Researcher: The target is the transcriptional regulator MraZ from Burkholderia orbicola: MFQGASALTLDAKGRMSVPSRYREALQGQAEGRVTVTKHPDGCLLLFPRPEWEVFRAKIAALPMDAHWWRRIFLGNAMDVDLDSAGRILVSPELRMAAGLEKEVMLLGMGSHFELWDSQTYNAKEQAAMAQGMPDALKNFTF

The starting antibody Fv, numbered sequentially along each chain, is: VH: QITLKESGPTLVKPTQTLTLTCTFSGFSLSTSGVFVSWIRQPPGKALEWLALIFSSGVTLNNPSLKSRLTVTKDTSKNQVVLTMTNMDPVDTATYYCARQDEDGYFDYWGQGTLVTVSS VL: DIQMTQSPSSLSTSVGDRVTITCRASQGISKALAWYQQKPGKAPKLLIYEASKLQSGVASRFSGSGSGTDFTFTISSLQPEDVATYFCQQSYDYPATFGQGTKLEIK

Backbone model:
Amino acid sequence: MFQGASALTLDAKGRMSVPSRYREALQGQAEGRVTVTKHPDGCLLLFPRPEWEVFRAKIAALPMDAHWWRRIFLGNAMDVDLDSAGRILVSPELRMAAGLEKEVMLLGMGSHFELWDSQTYNAKEQAAMAQGMPDALKNFTF
Amino acid sequence: QITLKESGPTLVKPTQTLTLTCTFSGFSLSTSGVFVSWIRQPPGKALEWLALIFSSGVTLNNPSLKSRLTVTKDTSKNQVVLTMTNMDPVDTATYYCARQDEDGYFDYWGQGTLVTVSS
Amino acid sequence: DIQMTQSPSSLSTSVGDRVTITCRASQGISKALAWYQQKPGKAPKLLIYEASKLQSGVASRFSGSGSGTDFTFTISSLQPEDVATYFCQQSYDYPATFGQGTKLEIK
């Protein structure tokens, strides 16, 4: 179960070091195999391969009128396995899709991660906080 | 060789704005995987992380203080500036700046500056 | 926010004794934990990172262990210069959070 936020940088080739606290789990659960794809919110999704297979099956089972969402998630998926130094390579295509520059935020989202450009993340977080708490969450017990 | 030093006022009145400067040497914010954070320690209490800043000037602020904090940089001077609005006696603390790595550890700290908020 | 609870709050012991300080996280944090030493009027100093890794230039009598929620910091043989406050810090999620500290004194 992945949680937490990490402030990271991409190197000139588009590699990022996966935080040390996640590496043991990724190696043990997935043998360092990771799948990355687009998310319509403007971030990337990073899945350990077993969790990717669960997600992929759900997307493949969507009705025919959702075929553009299948293209977004399945058609843009790329394997970006951890290297021996604990880094993953984010392709130029995926970096462009998420507007990633040098500085990024990696969020643990339970079974997977979101990878955000740091400026985009801050802007969306500020916009969400300015809108106030959704009605569904106002009665939630924390 | 790596050093950081906090400077600014040591006494601030309630409602005023605090401005502290962190001047550092032996590293640059442009170095990949290196960040500067602000951290404070109220007398007799645990340390509290306030914010970090990227070399681009993008910041991540503690949500509990987000609207009160602004962190900026001057890369040519190796300086990072904390601005904290609407100071209150509960904000009395020693304020530190520290170098942070990508795993979130603080490997070098300034000596800190005590800021007292009172009339 | 992840709460870090440190124990004991203070400790008085003799030179040469083994010192043990514990830190508990309110949720699992893997090995994302550091230990710092702070002497009065001085900057904090990083001793241990990633729960058990010794920072460069730190004496080998300092060690750390643990994973998940329970962590231990150990001084194998207390020296006079080790009089300080020690605190843990989780780096698992923002905001970074710290234990309340353990004040270590010599009898």
């Amino acid at each position: 179960m992945f949680q937490g936020a990490s402030a990271l940088t991409l190197d000139a080739k588009g590699r990022m070091s996966v935080p040390s606290r996640y590496r043991e789990a990724l190696q043990g659960q997935a043998e360092g195999r990771v799948t990355v794809t687009k998310h319509p919110d403007g971030c990337l999704l990073l899945f350990p391969r077993p969790e990717w297979e669960v997600f992929r099956a759900k997307i493949a089972a969507l009705p025919m009128d959702a075929h553009w969402w299948r293209r977004i998630f399945l058609g843009n998926a790329m394997d970006v396995d951890l290297d021996s130094a604990g880094r993953i390579l984010v392709s130029p295509e995926l970096r462009m899709a998420a507007g990633l520059e040098k500085e990024v935020m990696l969020l643990g989202m339970g079974s997977h991660f979101e990878l955000w450009d740091s400026q985009t993340y801050n802007a969306k977080e500020q916009a969400a906080m300015a809108q106030g708490m959704p009605d569904a969450l106002k009665n939630f017990t924390f | 060789q790596i050093t950081l030093k906090e400077s600014g006022p040591t006494l601030v009145k309630p409602t005023q704005t605090l401005t502290l400067t962190c001047t550092f040497s032996g590293f640059s914010l442009s170095t990949s995987g290196v960040f500067v954070s602000w951290i404070r320690q109220p007398p007799g209490k645990a340390l509290e992380w306030l914010a970090l800043i990227f070399s681009s000037g993008v910041t991540l602020n503690n949500p509990s203080l987000k609207s009160r904090l602004t962190v900026t940089k001057d890369t040519s001077k190796n300086q990072v500036v904390l601005t904290m609005t609407n100071m209150d006696p509960v904000d009395t603390a020693t304020y530190y700046c520290a170098r942070q790595d990508e795993d979130g550890y603080f490997d070098y700290w300034g000596q800190g500056t005590l800021v007292t908020v009172s009339s | 926010d992840i709460q870090m609870t440190q124990s004991p709050s203070s400790l008085s012991t003799s030179v040469g004794d083994r010192v043990t300080i514990t830190c508990r996280a309110s949720q699992g944090i893997s090995k994302a934990l550091a230990w710092y030493q702070q002497k009065p009027g001085k900057a904090p100093k990083l001793l241990i990172y990633e729960a058990s890794k010794l920072q460069s230039g730190v004496a080998s009598r300092f060690s750390g262990s643990g994973s998940g929620t329970d962590f231990t910091f150990t001084i194998s043989s207390l020296q006079p210069e080790d009089v300080a406050t020690y605190f843990c810090q989780q780096s698992y999620d923002y905001p970074a959070t710290f234990g309340q500290g353990t004040k270590l004194e010599i009898k």

Modeller: All structures and outcomes here come from computation, not from experiment.

Researcher: The first step is VH F54W, in CDR-H2, where the phenylalanine rests against the target's A7, E103 and S118. What happens?

Modeller: It is predicted to weaken binding greatly. No reliable binding mode emerges, so I can only infer that the double ring is too bulky here. F54 stays.

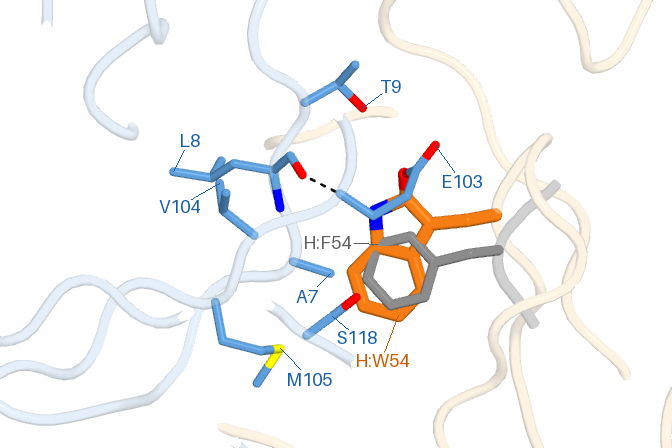
VH F54W near target A7, E103 and S118, with the old side chain gray, the new one orange and the target's residues blue. Only one of the repeated predictions is pictured each time, with dashes for its possible hydrogen bonds; only those that persist from model to model count as bonds in the text.

Researcher: What about VL Y92D, in CDR-L3? The tyrosine lies against target Q3 and R21, hydrogen bonds to Q3's backbone, and bonds to R21 through its own backbone.

Modeller: That is computed to be favorable and is carried forward. Aspartate keeps the backbone bond to R21, adds a salt bridge with it, hydrogen bonds to Q3 and pairs backbones with target A5. Complementing the arginine's charge and securing the main chain probably both help.

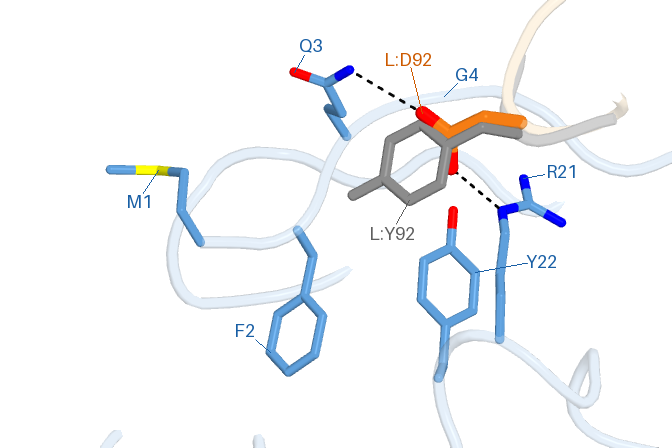
VL Y92D beside target Q3, G4 and R21.

Researcher: Next, VH S55Y comes with VH D103S. S55 hydrogen bonds to target E103, and D103, in CDR-H3, to the backbone and side chain of target S20.

Modeller: Compared with the best design so far, the pair is computed to be highly unfavorable and is dropped. The complex cannot be modelled with confidence. The tyrosine's bulk, the lost carboxylate or both could be responsible.

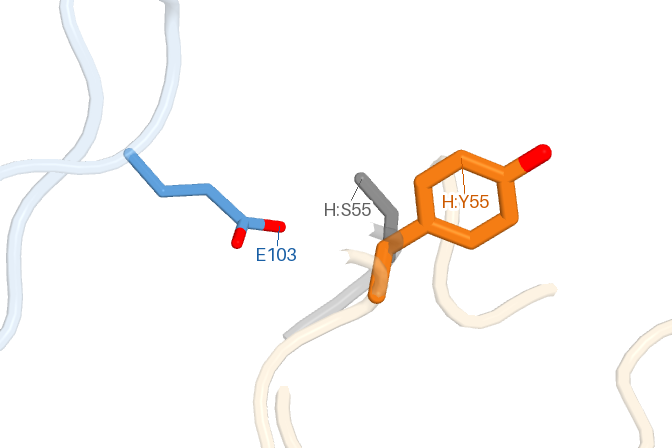
VH S55Y beside target E103.

Researcher: And VH D103T alone, replacing the aspartate that holds target S20?

Modeller: It is predicted to weaken binding sharply, leaving no dependable pose, so aspartate remains. S20 lies at the start of a helix, where exposed backbone amides often welcome a carboxylate. Neutral, branched threonine is probably a poor stand-in.

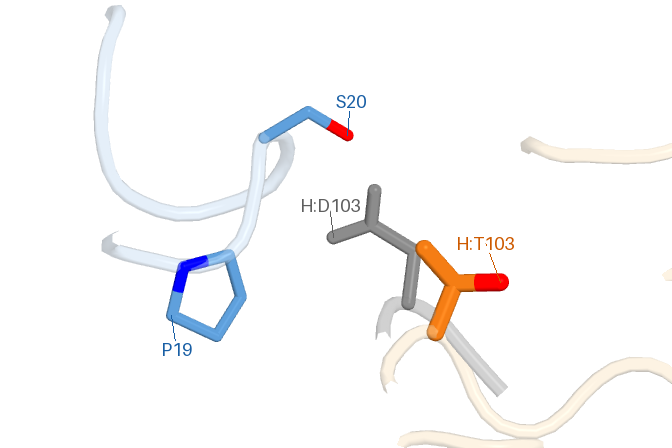
VH D103T with target P19 and S20.

Researcher: In CDR-L1, VL Q27 hydrogen bonds to target Q3. How does Q27S fare?

Modeller: Predicted binding is about the same, and glutamine stays. The shorter serine hardly reaches Q3, while VH V58 and L60 gain contacts with target S118 and M105. The original bond seems either minor or easily offset.

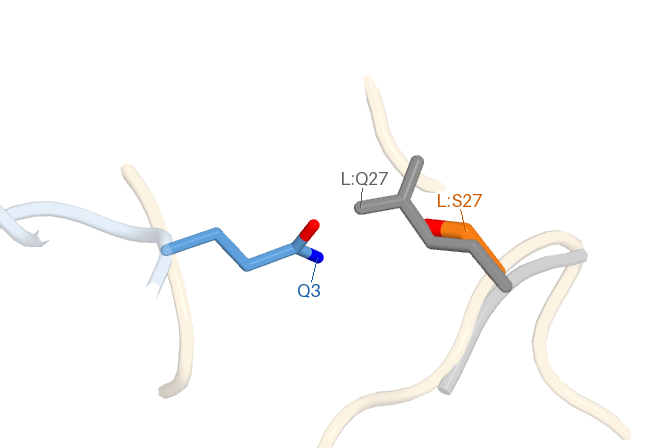
VL Q27S next to target Q3.

Researcher: What does VH F54Y do, where the ring meets target A7, E103 and S118?

Modeller: It is computed to be roughly neutral and is not adopted. Tyrosine still touches E103 and S118, and trades the A7 contact for a hydrogen bond to the target's V104 backbone. The site apparently has room for a hydroxyl on the same ring.

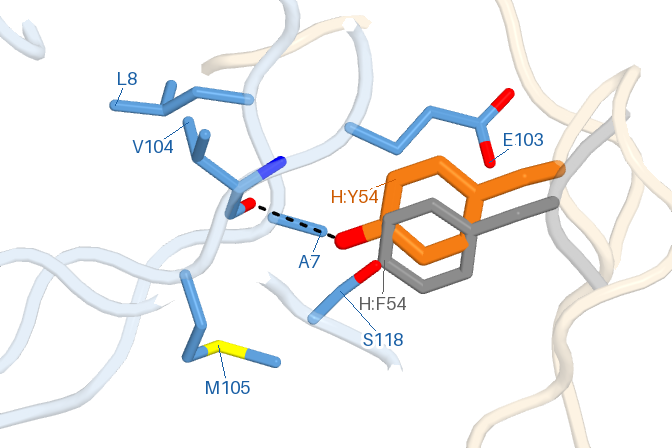
VH F54Y among target A7, E103, V104 and S118.

Researcher: And VH F54N, at that same patch of target A7, E103 and S118?

Modeller: A large loss of binding is predicted, with no trustworthy placement of the antibody. Asparagine is probably too small and polar to replace the ring's packing. Together with the tryptophan and tyrosine results, this suggests a preference for a single aromatic ring. F54 is retained.

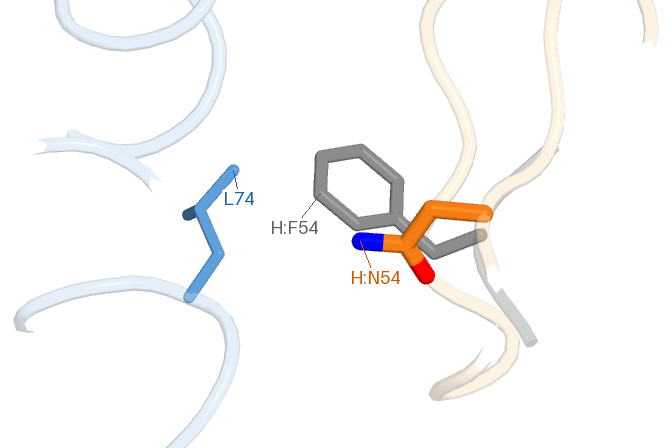
VH F54N with target L74, the old binder superimposed on the new pose.

Researcher: VL D93 sits against target G4 and hydrogen bonds to the backbone of A5. What follows from D93N?

Modeller: It is computed to be unfavorable, so aspartate stays. Asparagine preserves both contacts, but neighboring VL D92 loses its bonds to target Q3 and A5. The cost may be indirect, through a shift in the loop.

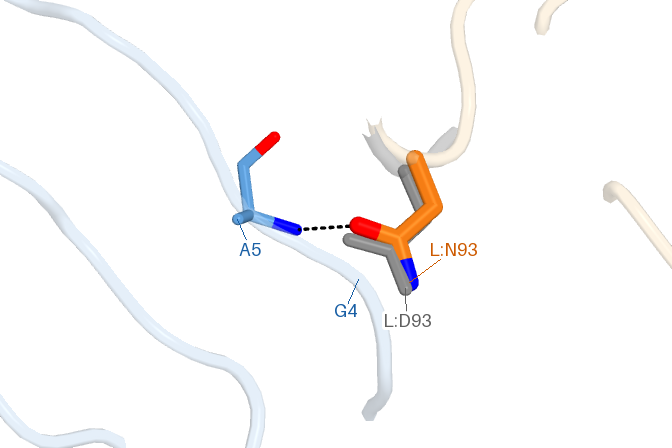
VL D93N alongside target G4 and A5.

Researcher: Now VH S56G is paired with VL D92Y. The serine bonds to target E103 through its backbone and side chain, while the aspartate engages target Q3, A5 and R21.

Modeller: Together they leave predicted binding about level, and neither is kept. Glycine retains only the backbone bond. Tyrosine gives up the salt bridge and A5 pairing, but leans on Q3 and R21 and bonds to the backbones of target M1 and Q3. Tyrosine fares worse than aspartate in the earlier comparison, so glycine may compensate, though its effect is not isolated.

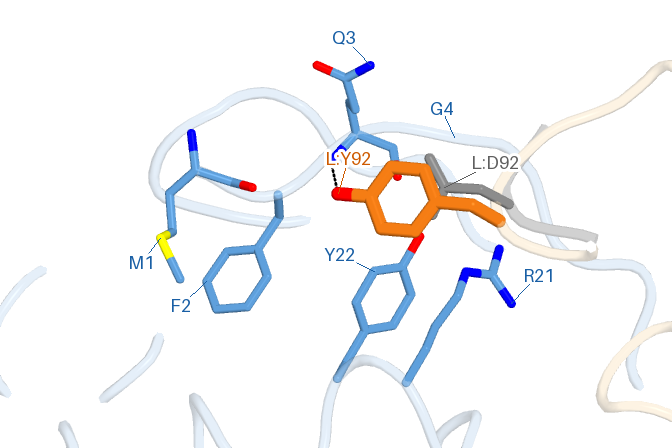
VL D92Y near target M1, Q3 and R21.

Researcher: What about VH E102S with VL D93N? The glutamate lies along target L8 and bonds to T9's backbone and side chain, and the aspartate contacts target G4 and A5.

Modeller: This step is predicted to weaken binding severely, yields no credible complex and is discarded. D93N alone costs less, which suggests that serine adds to the damage, perhaps by falling short of T9.

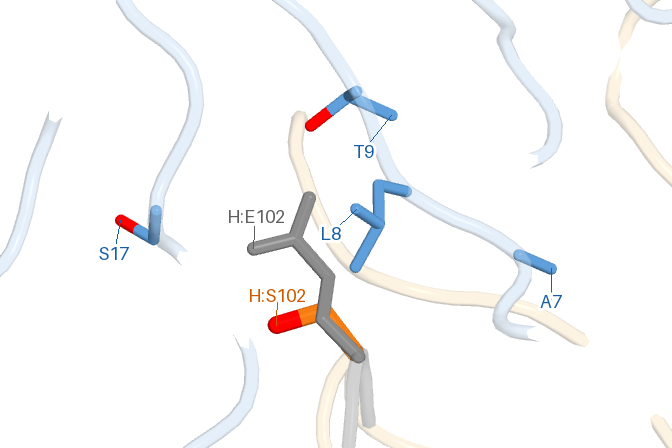
VH E102S with target A7, L8, T9 and S17.

Researcher: VL Y94 rests on target A5. How does Y94K turn out?

Modeller: It is computed to be very unfavorable, and tyrosine stays. The pose is too uncertain to give new contacts, but a flexible, charged lysine plausibly cannot cover the alanine as a flat ring does.

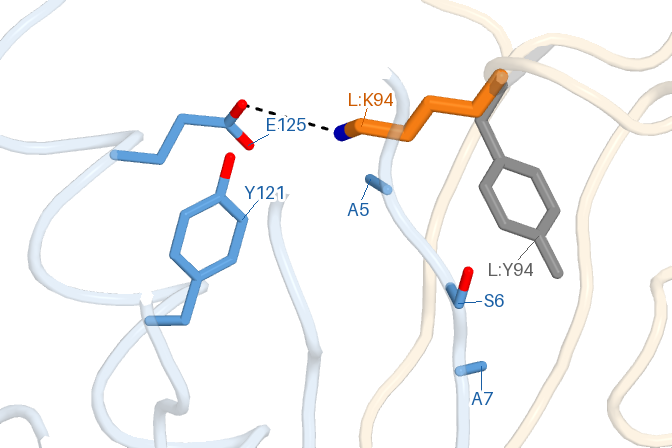
VL Y94K near target A5, Y121 and E125.

Researcher: Next are VH G33Y and VL E50N together. The CDR-H1 glycine's backbone bonds to target T9, and the CDR-L2 glutamate touches and hydrogen bonds to target S20.

Modeller: Binding is predicted to weaken greatly, with no well-defined arrangement, so both are rejected. Tyrosine might crowd the close approach to T9, or asparagine might lose hold of S20. The two effects cannot be separated.

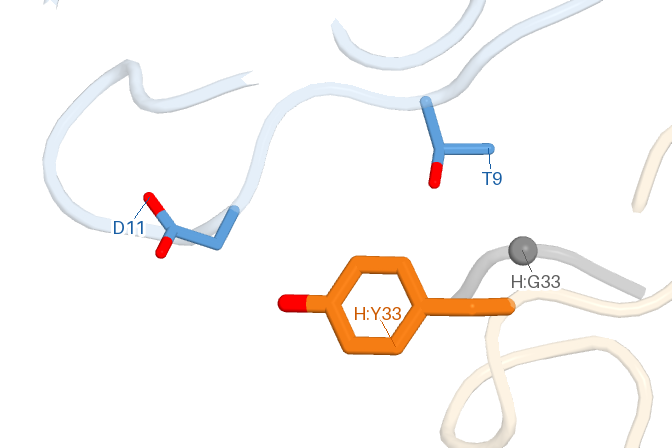
VH G33Y beside target T9 and D11.

Researcher: VL K31, in CDR-L1, forms a salt bridge with target E24. What does K31R change?

Modeller: Computed binding hardly moves, and lysine is kept. Arginine finds no stable partner and VL A32 leaves target R21, while VH V58 and L60 gain packing. The salt bridge appears dispensable.

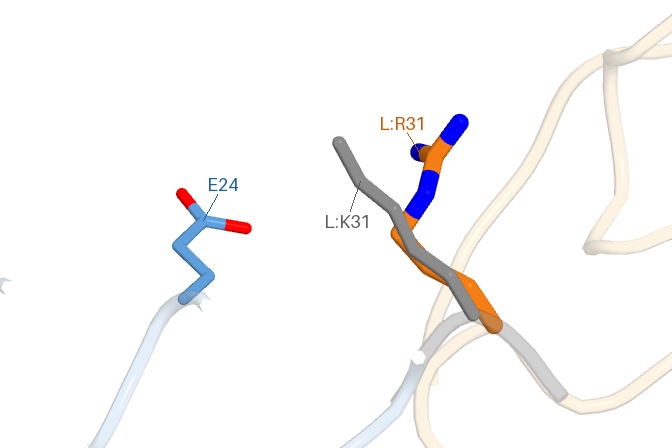
VL K31R with target E24.

Researcher: And VL D92L? The aspartate has hydrogen bonds to target Q3, A5 and R21, plus the R21 salt bridge.

Modeller: It is predicted to strengthen binding, giving a new best design so far. Leucine keeps the backbone bonds to A5 and R21 and nestles against target Q3 and G4. VL S91 gains a backbone bond to R21, and VH L60 meets target M105. Nonpolar packing with the backbone bonds intact seems to be worth more than the charge pair.

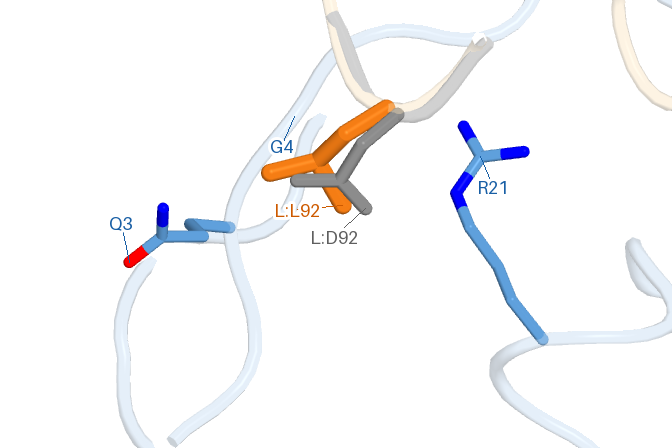
VL D92L among target Q3, G4 and R21.

Researcher: On that design, what does VH F35W do? This CDR-H1 ring covers the target's strand at A7, L8 and T9.

Modeller: The substitution is computed to be strongly unfavorable, and no convincing pose remains. As at VH 54, tryptophan may overfill a space that suits phenylalanine. F35 stays.

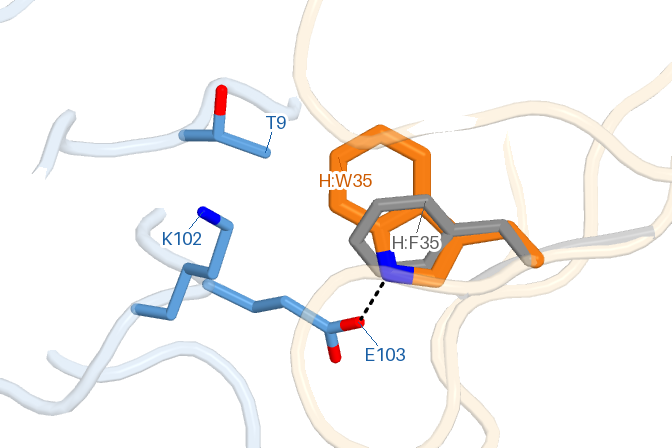
VH F35W with target T9, K102 and E103, the old binder overlaid on the new pose.

Researcher: VH L60, in CDR-H2, now touches target M105. What about L60I?

Modeller: Predicted binding is essentially unchanged, so leucine remains. Isoleucine also touches M105, with small packing shifts elsewhere. Either hydrophobic isomer seems adequate beside the flexible methionine.

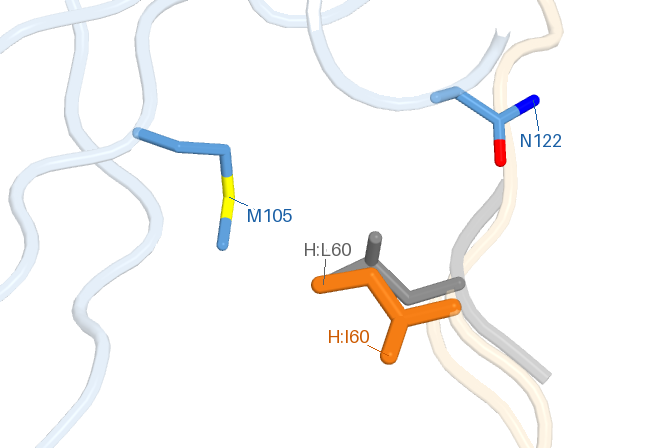
VH L60I near target M105 and N122.

Researcher: Its neighbor VH T59 only grazes target N122. How does T59Y do?

Modeller: It is computed to be about neutral and is not carried forward. Tyrosine likewise only brushes N122, so the added bulk probably points away from the target.

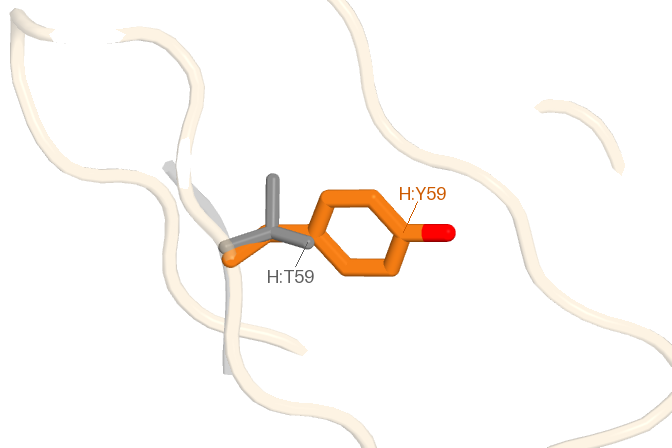
VH T59Y, with no target residue close enough to be drawn.

Researcher: Now VH S55G comes with VH D103E. The serine has backbone and side-chain bonds to target E103, and the aspartate bonds to target S20.

Modeller: The pair is predicted to strengthen binding, and both substitutions are kept. Glycine preserves the backbone bond to target E103. The new VH glutamate keeps the S20 bonds, lies against target P19 and S20, and reaches target R23 for a salt bridge. A longer reach with the same charge is a plausible explanation, but neither substitution appears alone, so the credit belongs to the pair.

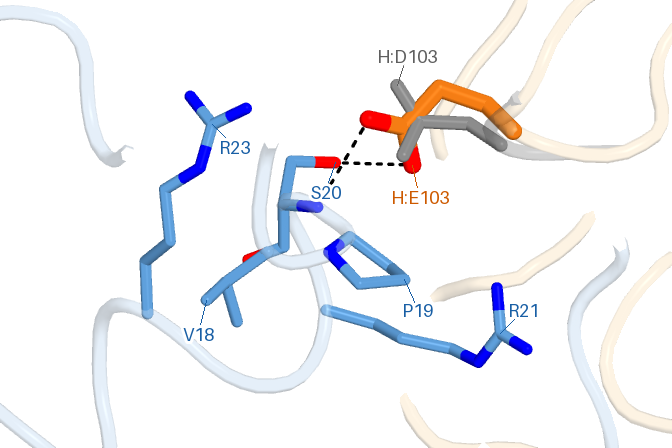
VH D103E with target P19, S20 and R23.

Researcher: What about VL L92F? The leucine now contacts target Q3, G4 and R21, with backbone bonds to A5 and R21.

Modeller: It is predicted to weaken binding greatly, so leucine stays. Phenylalanine keeps the packing partners and the R21 bond but loses the A5 backbone pairing, as tyrosine does. VH E103 also comes off target P19, and VL E50 loses its bond to target S20. A rigid ring may displace the loop, although these changes do not fully explain so large a drop.

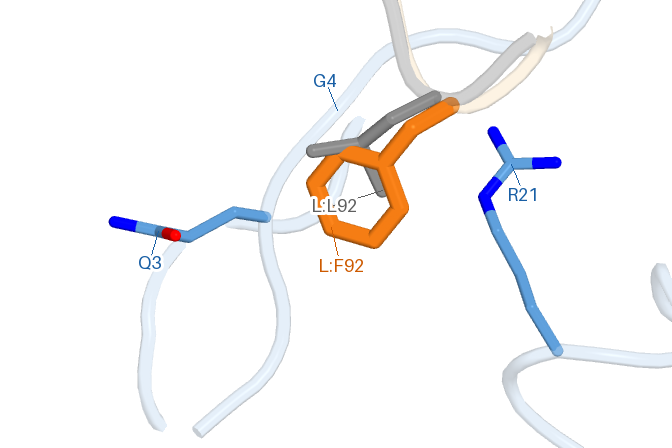
VL L92F beside target Q3, G4 and R21.

Researcher: Which design is best overall?

Modeller: The one carrying VH S55G, VH D103E and VL Y92L. It is predicted to bind far more strongly than the start, with moderate confidence in the modelled interface: VH: QITLKESGPTLVKPTQTLTLTCTFSGFSLSTSGVFVSWIRQPPGKALEWLALIFGSGVTLNNPSLKSRLTVTKDTSKNQVVLTMTNMDPVDTATYYCARQDEEGYFDYWGQGTLVTVSS VL: DIQMTQSPSSLSTSVGDRVTITCRASQGISKALAWYQQKPGKAPKLLIYEASKLQSGVASRFSGSGSGTDFTFTISSLQPEDVATYFCQQSLDYPATFGQGTKLEIK

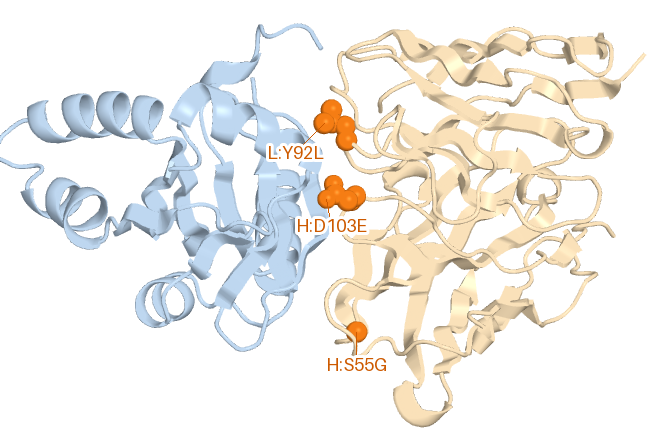
The whole final complex, with the target pale blue, the binder pale orange and the side chains that differ from the start as orange spheres.

Researcher: So what does this target want from a binder?

Modeller: The predictions favor single aromatic rings around target A7: phenylalanine at VH 35, and phenylalanine or tyrosine at VH 54. They also favor an acidic CDR-H3, with VH E102 holding target T9 and VH E103 reaching target S20 and R23, the latter in combination with VH G55. Backbone bonds from VH 33 to target T9, and from VH 55 and 56 to target E103, complete that side.

Along the target's Q3 to A5, they favor leucine, aspartate and tyrosine at VL 92, 93 and 94, with the backbone pairing to A5 preserved. VL 27, VL 31, VH 59 and VH 60 tolerate the substitutions tried without benefit.

The predictions argue against tryptophan at VH 35 or 54, asparagine at VH 54 or VL 93, threonine at VH 103, lysine at VL 94 and an aromatic ring at VL 92.